# Mutations in a minibinder designed against a tRNA-uridine aminocarboxypropyltransferase

The target is a tRNA-uridine aminocarboxypropyltransferase from *Pseudoalteromonas*.

Target sequence: MSRSICSKCHYPKKTCVCEAVTRISCQTKVYVMQHPSEVKAAKNTIRLAQLCLPSIEVIVGEEPVDFNKIKNLPLENTFLLYPNENAVEIENLAVKNIAKINLILLDGTWKKAYKILMKNPWLAKYETLSFASLPQNQYAIRKTKRSDSLSSLEAIAYSLEVLEGINTTPLYQVLHKMMLNFQQH

Starting binder sequence: MKELLERMDKIVEKFAHKDWDDVQIRLLYAAYKYGVKNGMTKEDNKLVFKKIKKLKKKWKRLRQ

The predicted pose of the binder on its target:
């Protein structure tokens, strides 16, 4: 069978997603703290999100030194997207019209994200966000993974829609294409 | 540590209507914040994970 890789999206040519990719832009700066084991994961959705939104900055690592770039972002406009008892709902944050928000996400399994948290106590200074309302998700592959939470791509899409009112349909379109490809192969 | 384990019970009660993955993430963040303030040993983390396993059963009961 062919193992040819698309030079543009870097998926195998038989599961290429390029036809579903549309570029978008935003004022929010998205930083993704990505566990090293996620870099080559076939179903990792940050890779898809970057196709549509190249401004997403992925920082691979576990140790504090790996994340020096984001340790000293301004507290007033920098947030960690991580649900907790005291998290601010992102829908309420949007009412304040804060310019140029920095949004930090953790990308990895829950155990790997927790490991990143425990190694990085400096993250605790940032206020946390959660969603009040979650969009419905009907993609079958996601339901078979024992997780009901949003993928990283979906979390980014919803956040940008709420914070900036931009059309994030392109992010959902590339996700849908990938999920259809996985179901057919 | 006793204070963290008691708070974890309260989190499960408060967020019982959420899916377990959401509740589990909230429990882990509480442990993280506790560790930032008080320190956290490997033995402490083992207790946290043991408590999370017990809390999954509590969560299931609260949803019935």
């Amino acid at each position: 069978m062919s193992r040819s890789i698309c030079s543009k999206c870097h998926y195998p040519k038989k599961t290429c997603v390029c036809e579903a990719v549309t570029r978008i832009s935003c004022q929010t700066k998205v930083y993704v703290m990505q566990h090293p084991s996620e870099v080559k994961a076939a179903k990792n959705t940050i890779r898809l999100a970057q196709l549509c939104l190249p401004s997403i900055e992925v920082i691979v690592g576990e140790e504090p030194v790996d994340f020096n770039k984001i340790k000293n972002l301004p507290l007033e406009n920098t947030f960690l997207l991580y649900p907790n008892e005291n998290a601010v709902e992102i829908e309420n944050l949007a009412v304040k019209n804060i310019a140029k928000i920095n949004l930090i996400l953790l990308d990895g399994t829950w155990k790997k994200a927790y490991k990143i948290l425990m190694k990085n106590p400096w993250l605790a200074k940032y206020e946390t966000l959660s969603f009040a309302s979650l969009p419905q998700n009907q993609y079958a592959i996601r339901k078979t993974k024992r997780s009901d939470s949003l993928s990283s791509l979906e979390a980014i899409a919803y956040s940008l829609e709420v914070l900036e009112g931009i059309n994030t349909t392109p992010l959902y379109q590339v996700l849908h294409k990938m999920m259809l490809n996985f179901q057919q192969h | 540590m006793k204070e963290l384990l008691e708070r974890m019970d309260k989190i499960v009660e408060k967020f019982a209507h959420k899916d377990w993955d959401d509740v589990q993430i909230r429990l882990l963040y509480a442990a993280y914040k506790y560790g930032v303030k008080n320190g956290m040993t490997k033995e402490d983390n083992k207790l946290v994970f043991k408590k999370i396993k017990k809390l999954k059963k509590k969560w299931k009961r609260l949803r019935q």

All structures and binding effects described here are computed, and none was measured experimentally.

## The target's loop around Asn84 and helix around Met118

The binder mutation Tyr29→Arg is predicted to be very harmful relative to the starting design, which serves as the initial reference. On the binder's second helix, Tyr29 rests against target Tyr82, Asn84 and Thr128. The arginine variant cannot be placed reliably on the target, suggesting that a flexible, charged chain is a poor substitute for the ring.

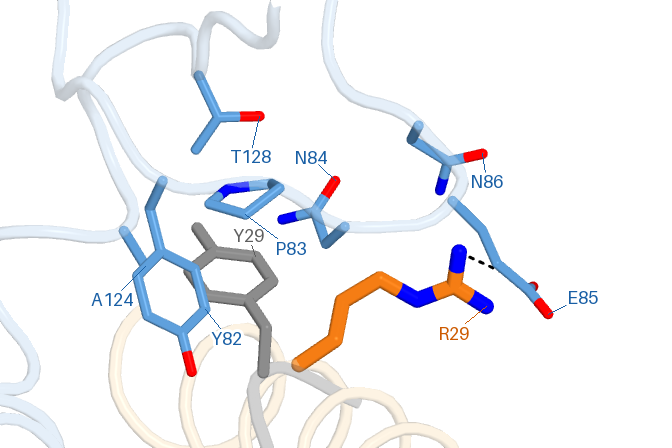
Tyr29→Arg near target Tyr82, Asn84 and Thr128, with the old side chain in gray, the new one in orange and target residues in blue. Only one of the repeated predictions is pictured each time, with dashes for its possible hydrogen bonds; the description keeps to bonds found in a majority of the models.

Phe15→Trp, in the first helix, is predicted to be harmless but brings no gain, so the reference stands. Phenylalanine lies against target Glu85, whereas tryptophan makes no consistent contact. That packing appears to contribute little.

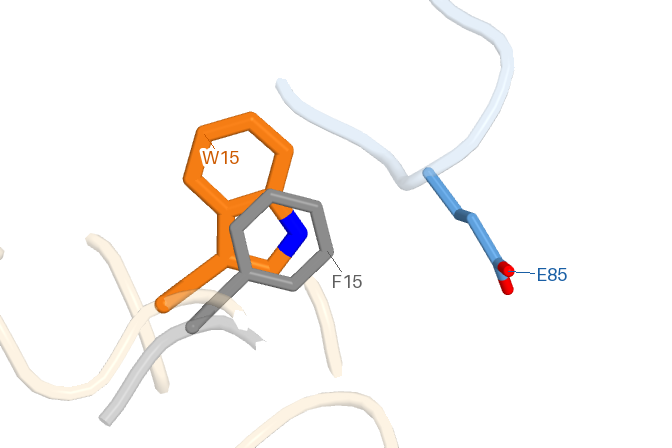
Phe15→Trp beside target Glu85.

Gln24→Trp + Tyr32→Ile is expected to be a much weaker binder. Both positions are on the second helix. Gln24 touches target Trp110, while Tyr32 packs against target Leu117, Met118, Pro121 and Ala124 and hydrogen-bonds to the backbone of Asn120, Pro121 and Ala124. The variant's placement is uncertain, and either added bulk at 24 or loss of the tyrosine could be responsible.

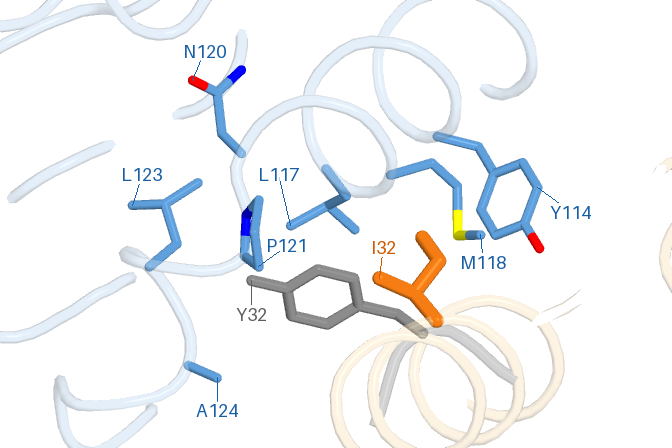
Tyr32→Ile, laid onto the earlier design's pose, near target Leu117, Met118, Pro121 and Ala124.

Tyr32→Arg alone is predicted to impair binding severely, again leaving no dependable model of the complex. Arginine can donate hydrogen bonds, but it probably cannot reproduce the fit of a rigid ring against this largely nonpolar patch.

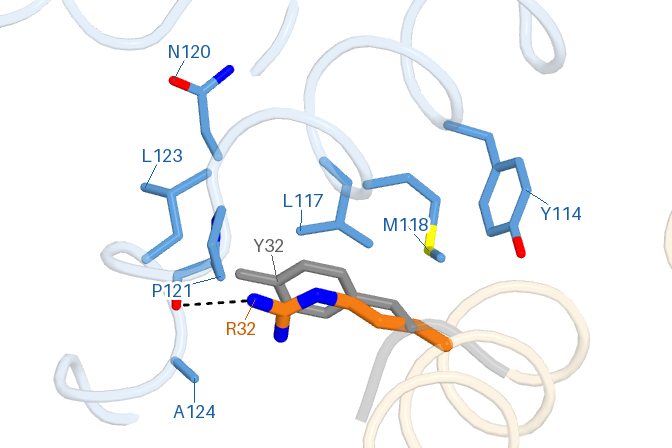
Tyr32→Arg among target Leu117, Met118, Asn120, Pro121 and Ala124.

With Tyr29→Lys, the binder is predicted to bind far worse, and the starting design remains the reference. No reliable arrangement emerges to replace the tyrosine's packing against target Tyr82, Asn84 and Thr128. Together with the arginine result, this suggests that position 29 is unsuited to long, positively charged side chains.

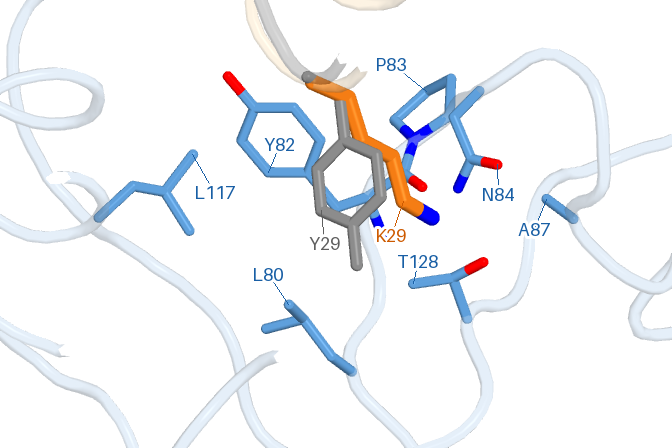
Lys29 replacing tyrosine, laid onto the earlier design's pose, near target Tyr82, Asn84 and Thr128.

## The surfaces at target Asp148, Met118 and Trp110

Asp21→Glu + Gly35→Ser, both in the second helix, is predicted to improve binding and becomes the reference. Asp21 hydrogen-bonds to target Ser147 and the backbone of Asp148. Glu21 gives up those bonds and packs against target Ser149, close to the like charge of Asp148. Ser35 reaches target Met118, which glycine does not, while binder Met40 loses its packing there. The serine contact is a plausible source of the gain, although the mutations are not separated.

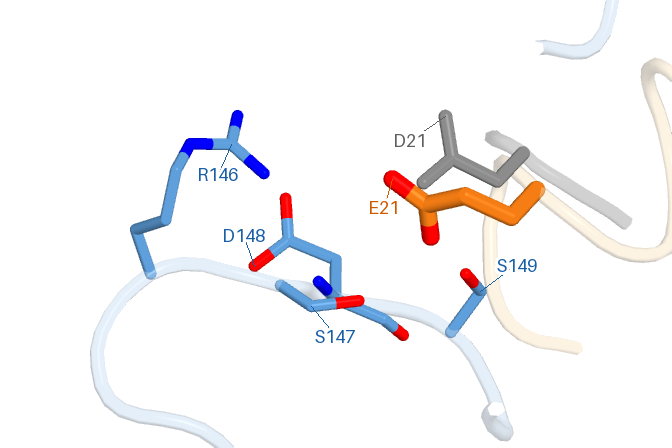
Asp21→Glu beside target Ser147, Asp148 and Ser149.

Ser35→Gly + Met40→Ile is predicted to destabilize the complex and is not kept. Glycine loses the contact with target Met118. In the binder's adjoining loop, Ile40 packs against Met118, where methionine only grazes it and target Tyr114. The result fits a useful role for Ser35, which also favors a helix more than glycine does, but isoleucine may carry its own cost.

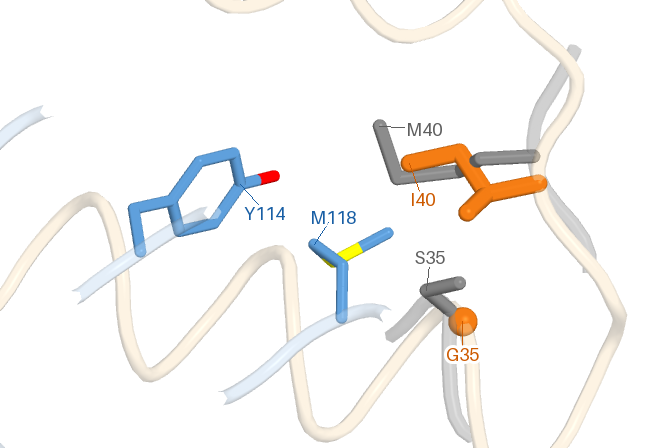
Ser35→Gly + Met40→Ile near target Tyr114 and Met118.

Phe15→Leu + Glu21→Ala is expected to leave binding about the same, and the reference is retained. Leu15 loses the contact with target Glu85. Ala21 touches target Asp148 instead of Ser149 and removes the like-charge pairing, while binder Arg26 loses its hydrogen bond to the backbone of target Asn84. These effects may be small or may offset one another.

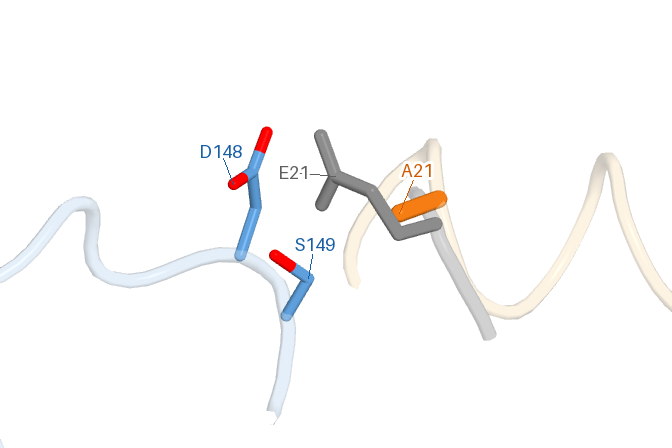
Glu21→Ala beside target Asp148 and Ser149.

Gln24→Thr is predicted to be helpful and is carried forward. Both side chains pack against target Trp110, but with threonine present, binder Glu21 and Ile25 also reach that residue. The shorter side chain may let this stretch of helix settle more closely around the indole ring.

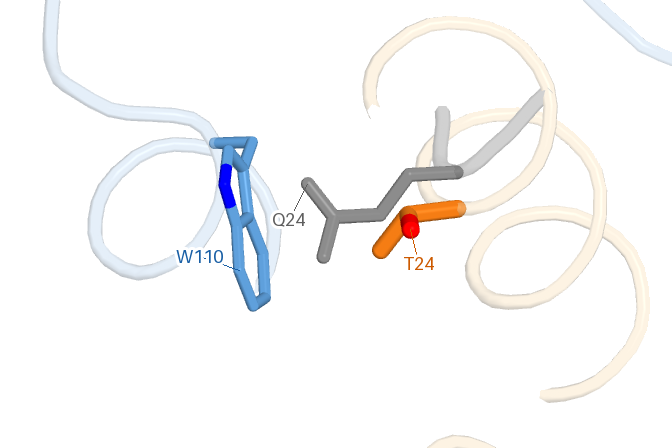
Gln24→Thr against target Trp110.

## The surfaces at target Tyr82, Phe131 and Tyr114

Tyr29→Phe is predicted to be harmless, with no advantage over the reference, so tyrosine stays. Either ring packs against target Tyr82, Asn84, Leu117 and Thr128. The ring therefore seems to do the work here, and the hydroxyl appears dispensable.

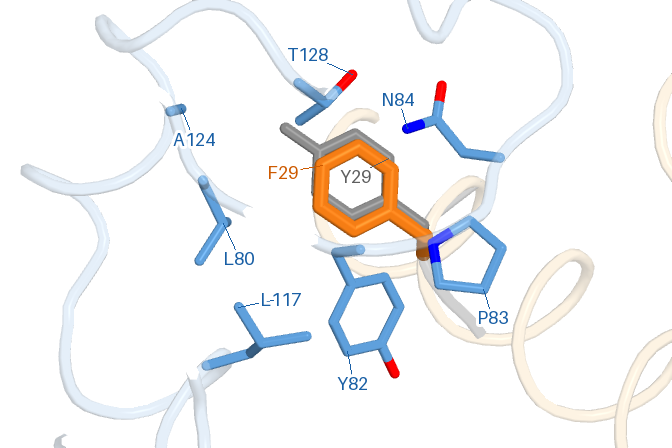
Tyr29→Phe among target Tyr82, Asn84, Leu117 and Thr128.

Lys18→Arg + Glu21→Leu is expected to be a stronger binder and becomes the new reference. In the loop before the second helix, Lys18 only brushes target Phe131 and Ala132, whereas Arg18 hydrogen-bonds to the backbone of Phe131. Leu21 keeps glutamate's contact with target Trp110 and adds Ser149, although binder Ala31 loses its packing against target Tyr114. The new hydrogen bond and the nonpolar surface beside the indole could each contribute.

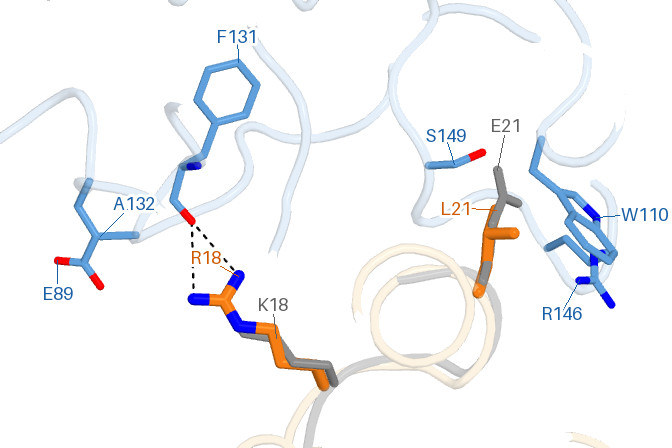
Lys18→Arg + Glu21→Leu near target Trp110, Phe131, Ala132 and Ser149.

Phe49→Ile, in the third helix, is predicted to bind worse and is set aside. Phenylalanine packs against target Trp110 and Tyr114, while isoleucine maintains neither contact. Hydrophobicity alone seems insufficient without the reach of the ring.

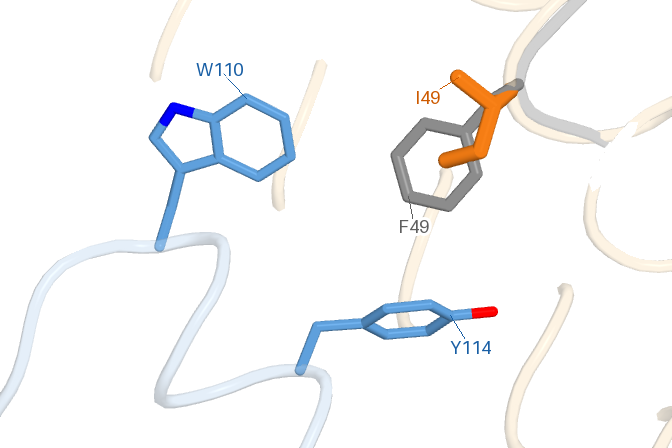
Phe49→Ile facing target Trp110 and Tyr114.

## The face of the binder's second helix

Tyr32→Thr + Lys33→Ile is predicted to destabilize the complex greatly, and its binding geometry is unresolved. Lys33 has only a glancing contact with target Ala124, whereas Tyr32 both packs and hydrogen-bonds along the target segment from Leu117 to Ala124. Loss of the tyrosine is the likelier cause, although an effect of Ile33 cannot be excluded.

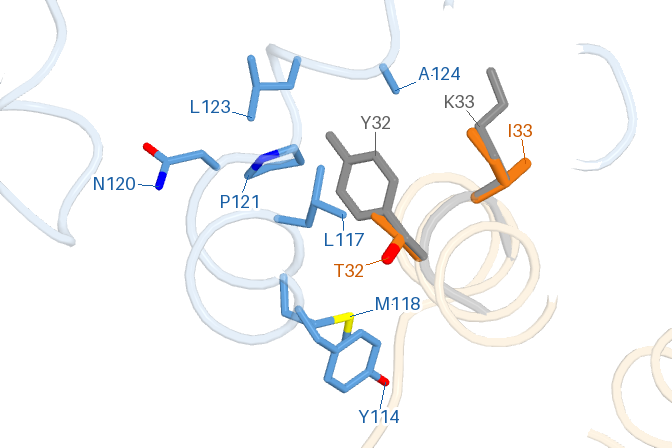
Tyr32→Thr + Lys33→Ile near target Leu117, Met118, Pro121 and Ala124.

For Arg26→Met + Tyr29→Ser, the predicted effect is strongly harmful. Met26 still touches target Pro83 but loses arginine's packing and backbone hydrogen bond with Asn84. Ser29 retains only target Tyr82, giving up Asn84, Leu117 and Thr128. The binder shifts, and its Tyr32 no longer packs against target Asn120. Both mutations remove contacts with the same loop, so their shares of the loss are unclear.

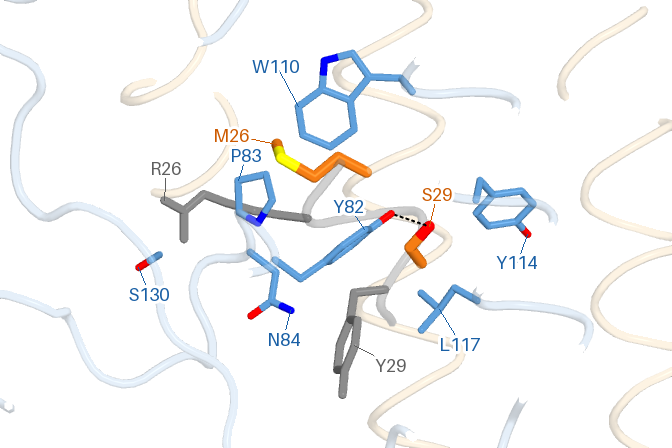
Arg26→Met + Tyr29→Ser near target Tyr82, Pro83, Asn84 and Leu117.

Ile25→Met + Arg26→Thr is predicted to bind far worse and yields no trustworthy placement. In the reference, Ile25 lies against target Tyr82 and Pro83, next to the Arg26 contacts with Pro83 and Asn84. Threonine is probably too short to make arginine's hydrogen bond, and methionine may fit the loop less snugly than isoleucine.

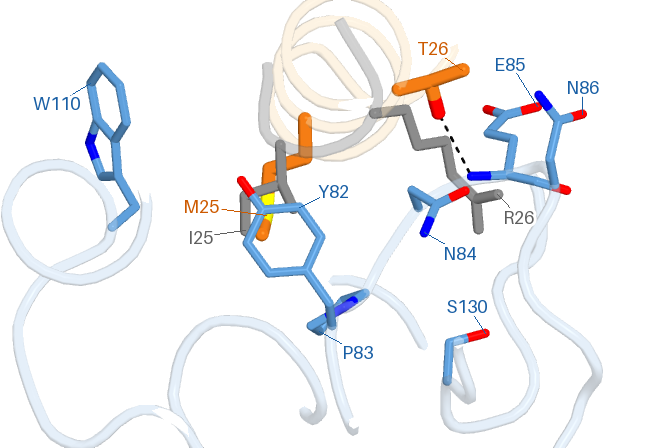
Ile25→Met + Arg26→Thr beside target Tyr82, Pro83 and Asn84.

Leu21→Asp + Tyr29→Phe is predicted to impair binding. Phe29 preserves the tyrosine's contacts, but Asp21 only skims target Trp110 and loses Ser149. Elsewhere, binder Arg18 loses its bond to target Phe131 and binder Tyr32 its packing against target Asn120, while binder Ala31 regains target Tyr114. Because Tyr29→Phe alone is neutral in an earlier reference, the short, charged aspartate is the more likely cause.

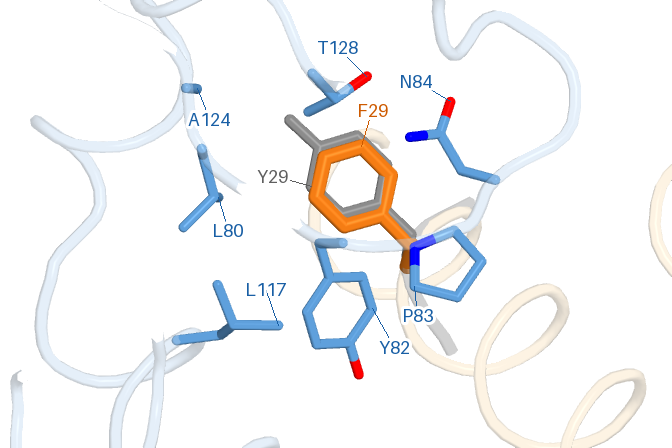
Tyr29→Phe near target Tyr82, Asn84, Leu117 and Thr128.

Leu28→Val + Ala31→Gly is expected to be a much weaker binder. Val28 touches target Trp110 and Tyr114, as leucine does. Gly31 loses alanine's faint contact with Tyr114, and binder Tyr32 loses its packing against target Asn120. These modest differences do not explain so large an effect, though both new residues favor a helix less than those they replace.

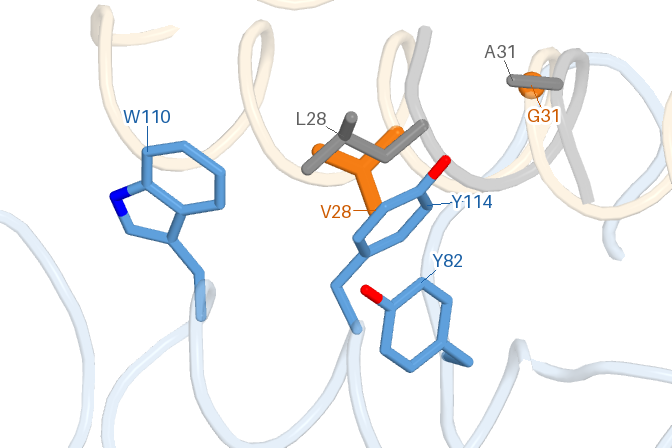
Leu28→Val + Ala31→Gly near target Tyr82, Trp110 and Tyr114.

Tyr32→Phe + Asn45→Thr is predicted to be very harmful, leaving the reference unchanged. Phe32 keeps most of the packing and exchanges target Asn120 for Leu123, but without a hydroxyl it loses the hydrogen bonds to the target backbone. In the third helix, Thr45 loses asparagine's hydrogen bond to target Tyr114. Polar contacts appear to matter here, although the two losses cannot be weighed separately.

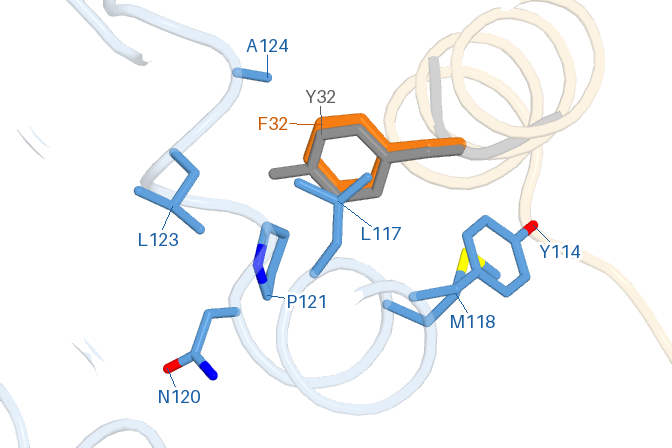
Tyr32→Phe among target Leu117, Met118, Asn120, Pro121, Leu123 and Ala124.

## The complete interface

The best design overall carries Lys18→Arg + Asp21→Leu + Gln24→Thr + Gly35→Ser. It is predicted to bind far better than the starting design, and its interface is modelled with confidence.

Final binder sequence: MKELLERMDKIVEKFAHRDWLDVTIRLLYAAYKYSVKNGMTKEDNKLVFKKIKKLKKKWKRLRQ

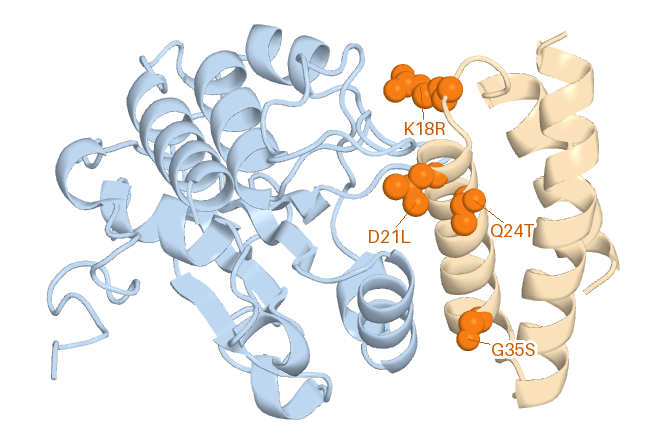
The final complex, with the target in pale blue, the binder in pale orange and side chains that differ from the start as orange spheres.

The predictions favor an interface carried by two aromatic residues on the binder's second helix. Position 32 favors tyrosine, whose ring packs along target Leu117 to Ala124 and whose hydroxyl can bond to the backbone there. Position 29 accepts tyrosine or phenylalanine against target Tyr82, Asn84, Leu117 and Thr128. Beside it, binder Ile25 and Arg26 hold the target loop around Pro83, though the evidence for each comes from paired mutations.

Around target Trp110 and Tyr114, the models favor a compact threonine at binder position 24 and the long reach of Phe49. Paired mutations also support nonpolar Leu21, retention of Leu28 and Ala31, and the hydrogen bond from Asn45. At the edges, binder Arg18 bonding to the target Phe131 backbone and binder Ser35 touching target Met118 each accompany a predicted gain, while binder position 15 tolerates change.

The predictions argue against arginine or lysine at binder position 29, arginine at 32 and isoleucine at 49. With less certainty, they also disfavor other replacements of Tyr32, aspartate at 21, and glycine at 31 or 35.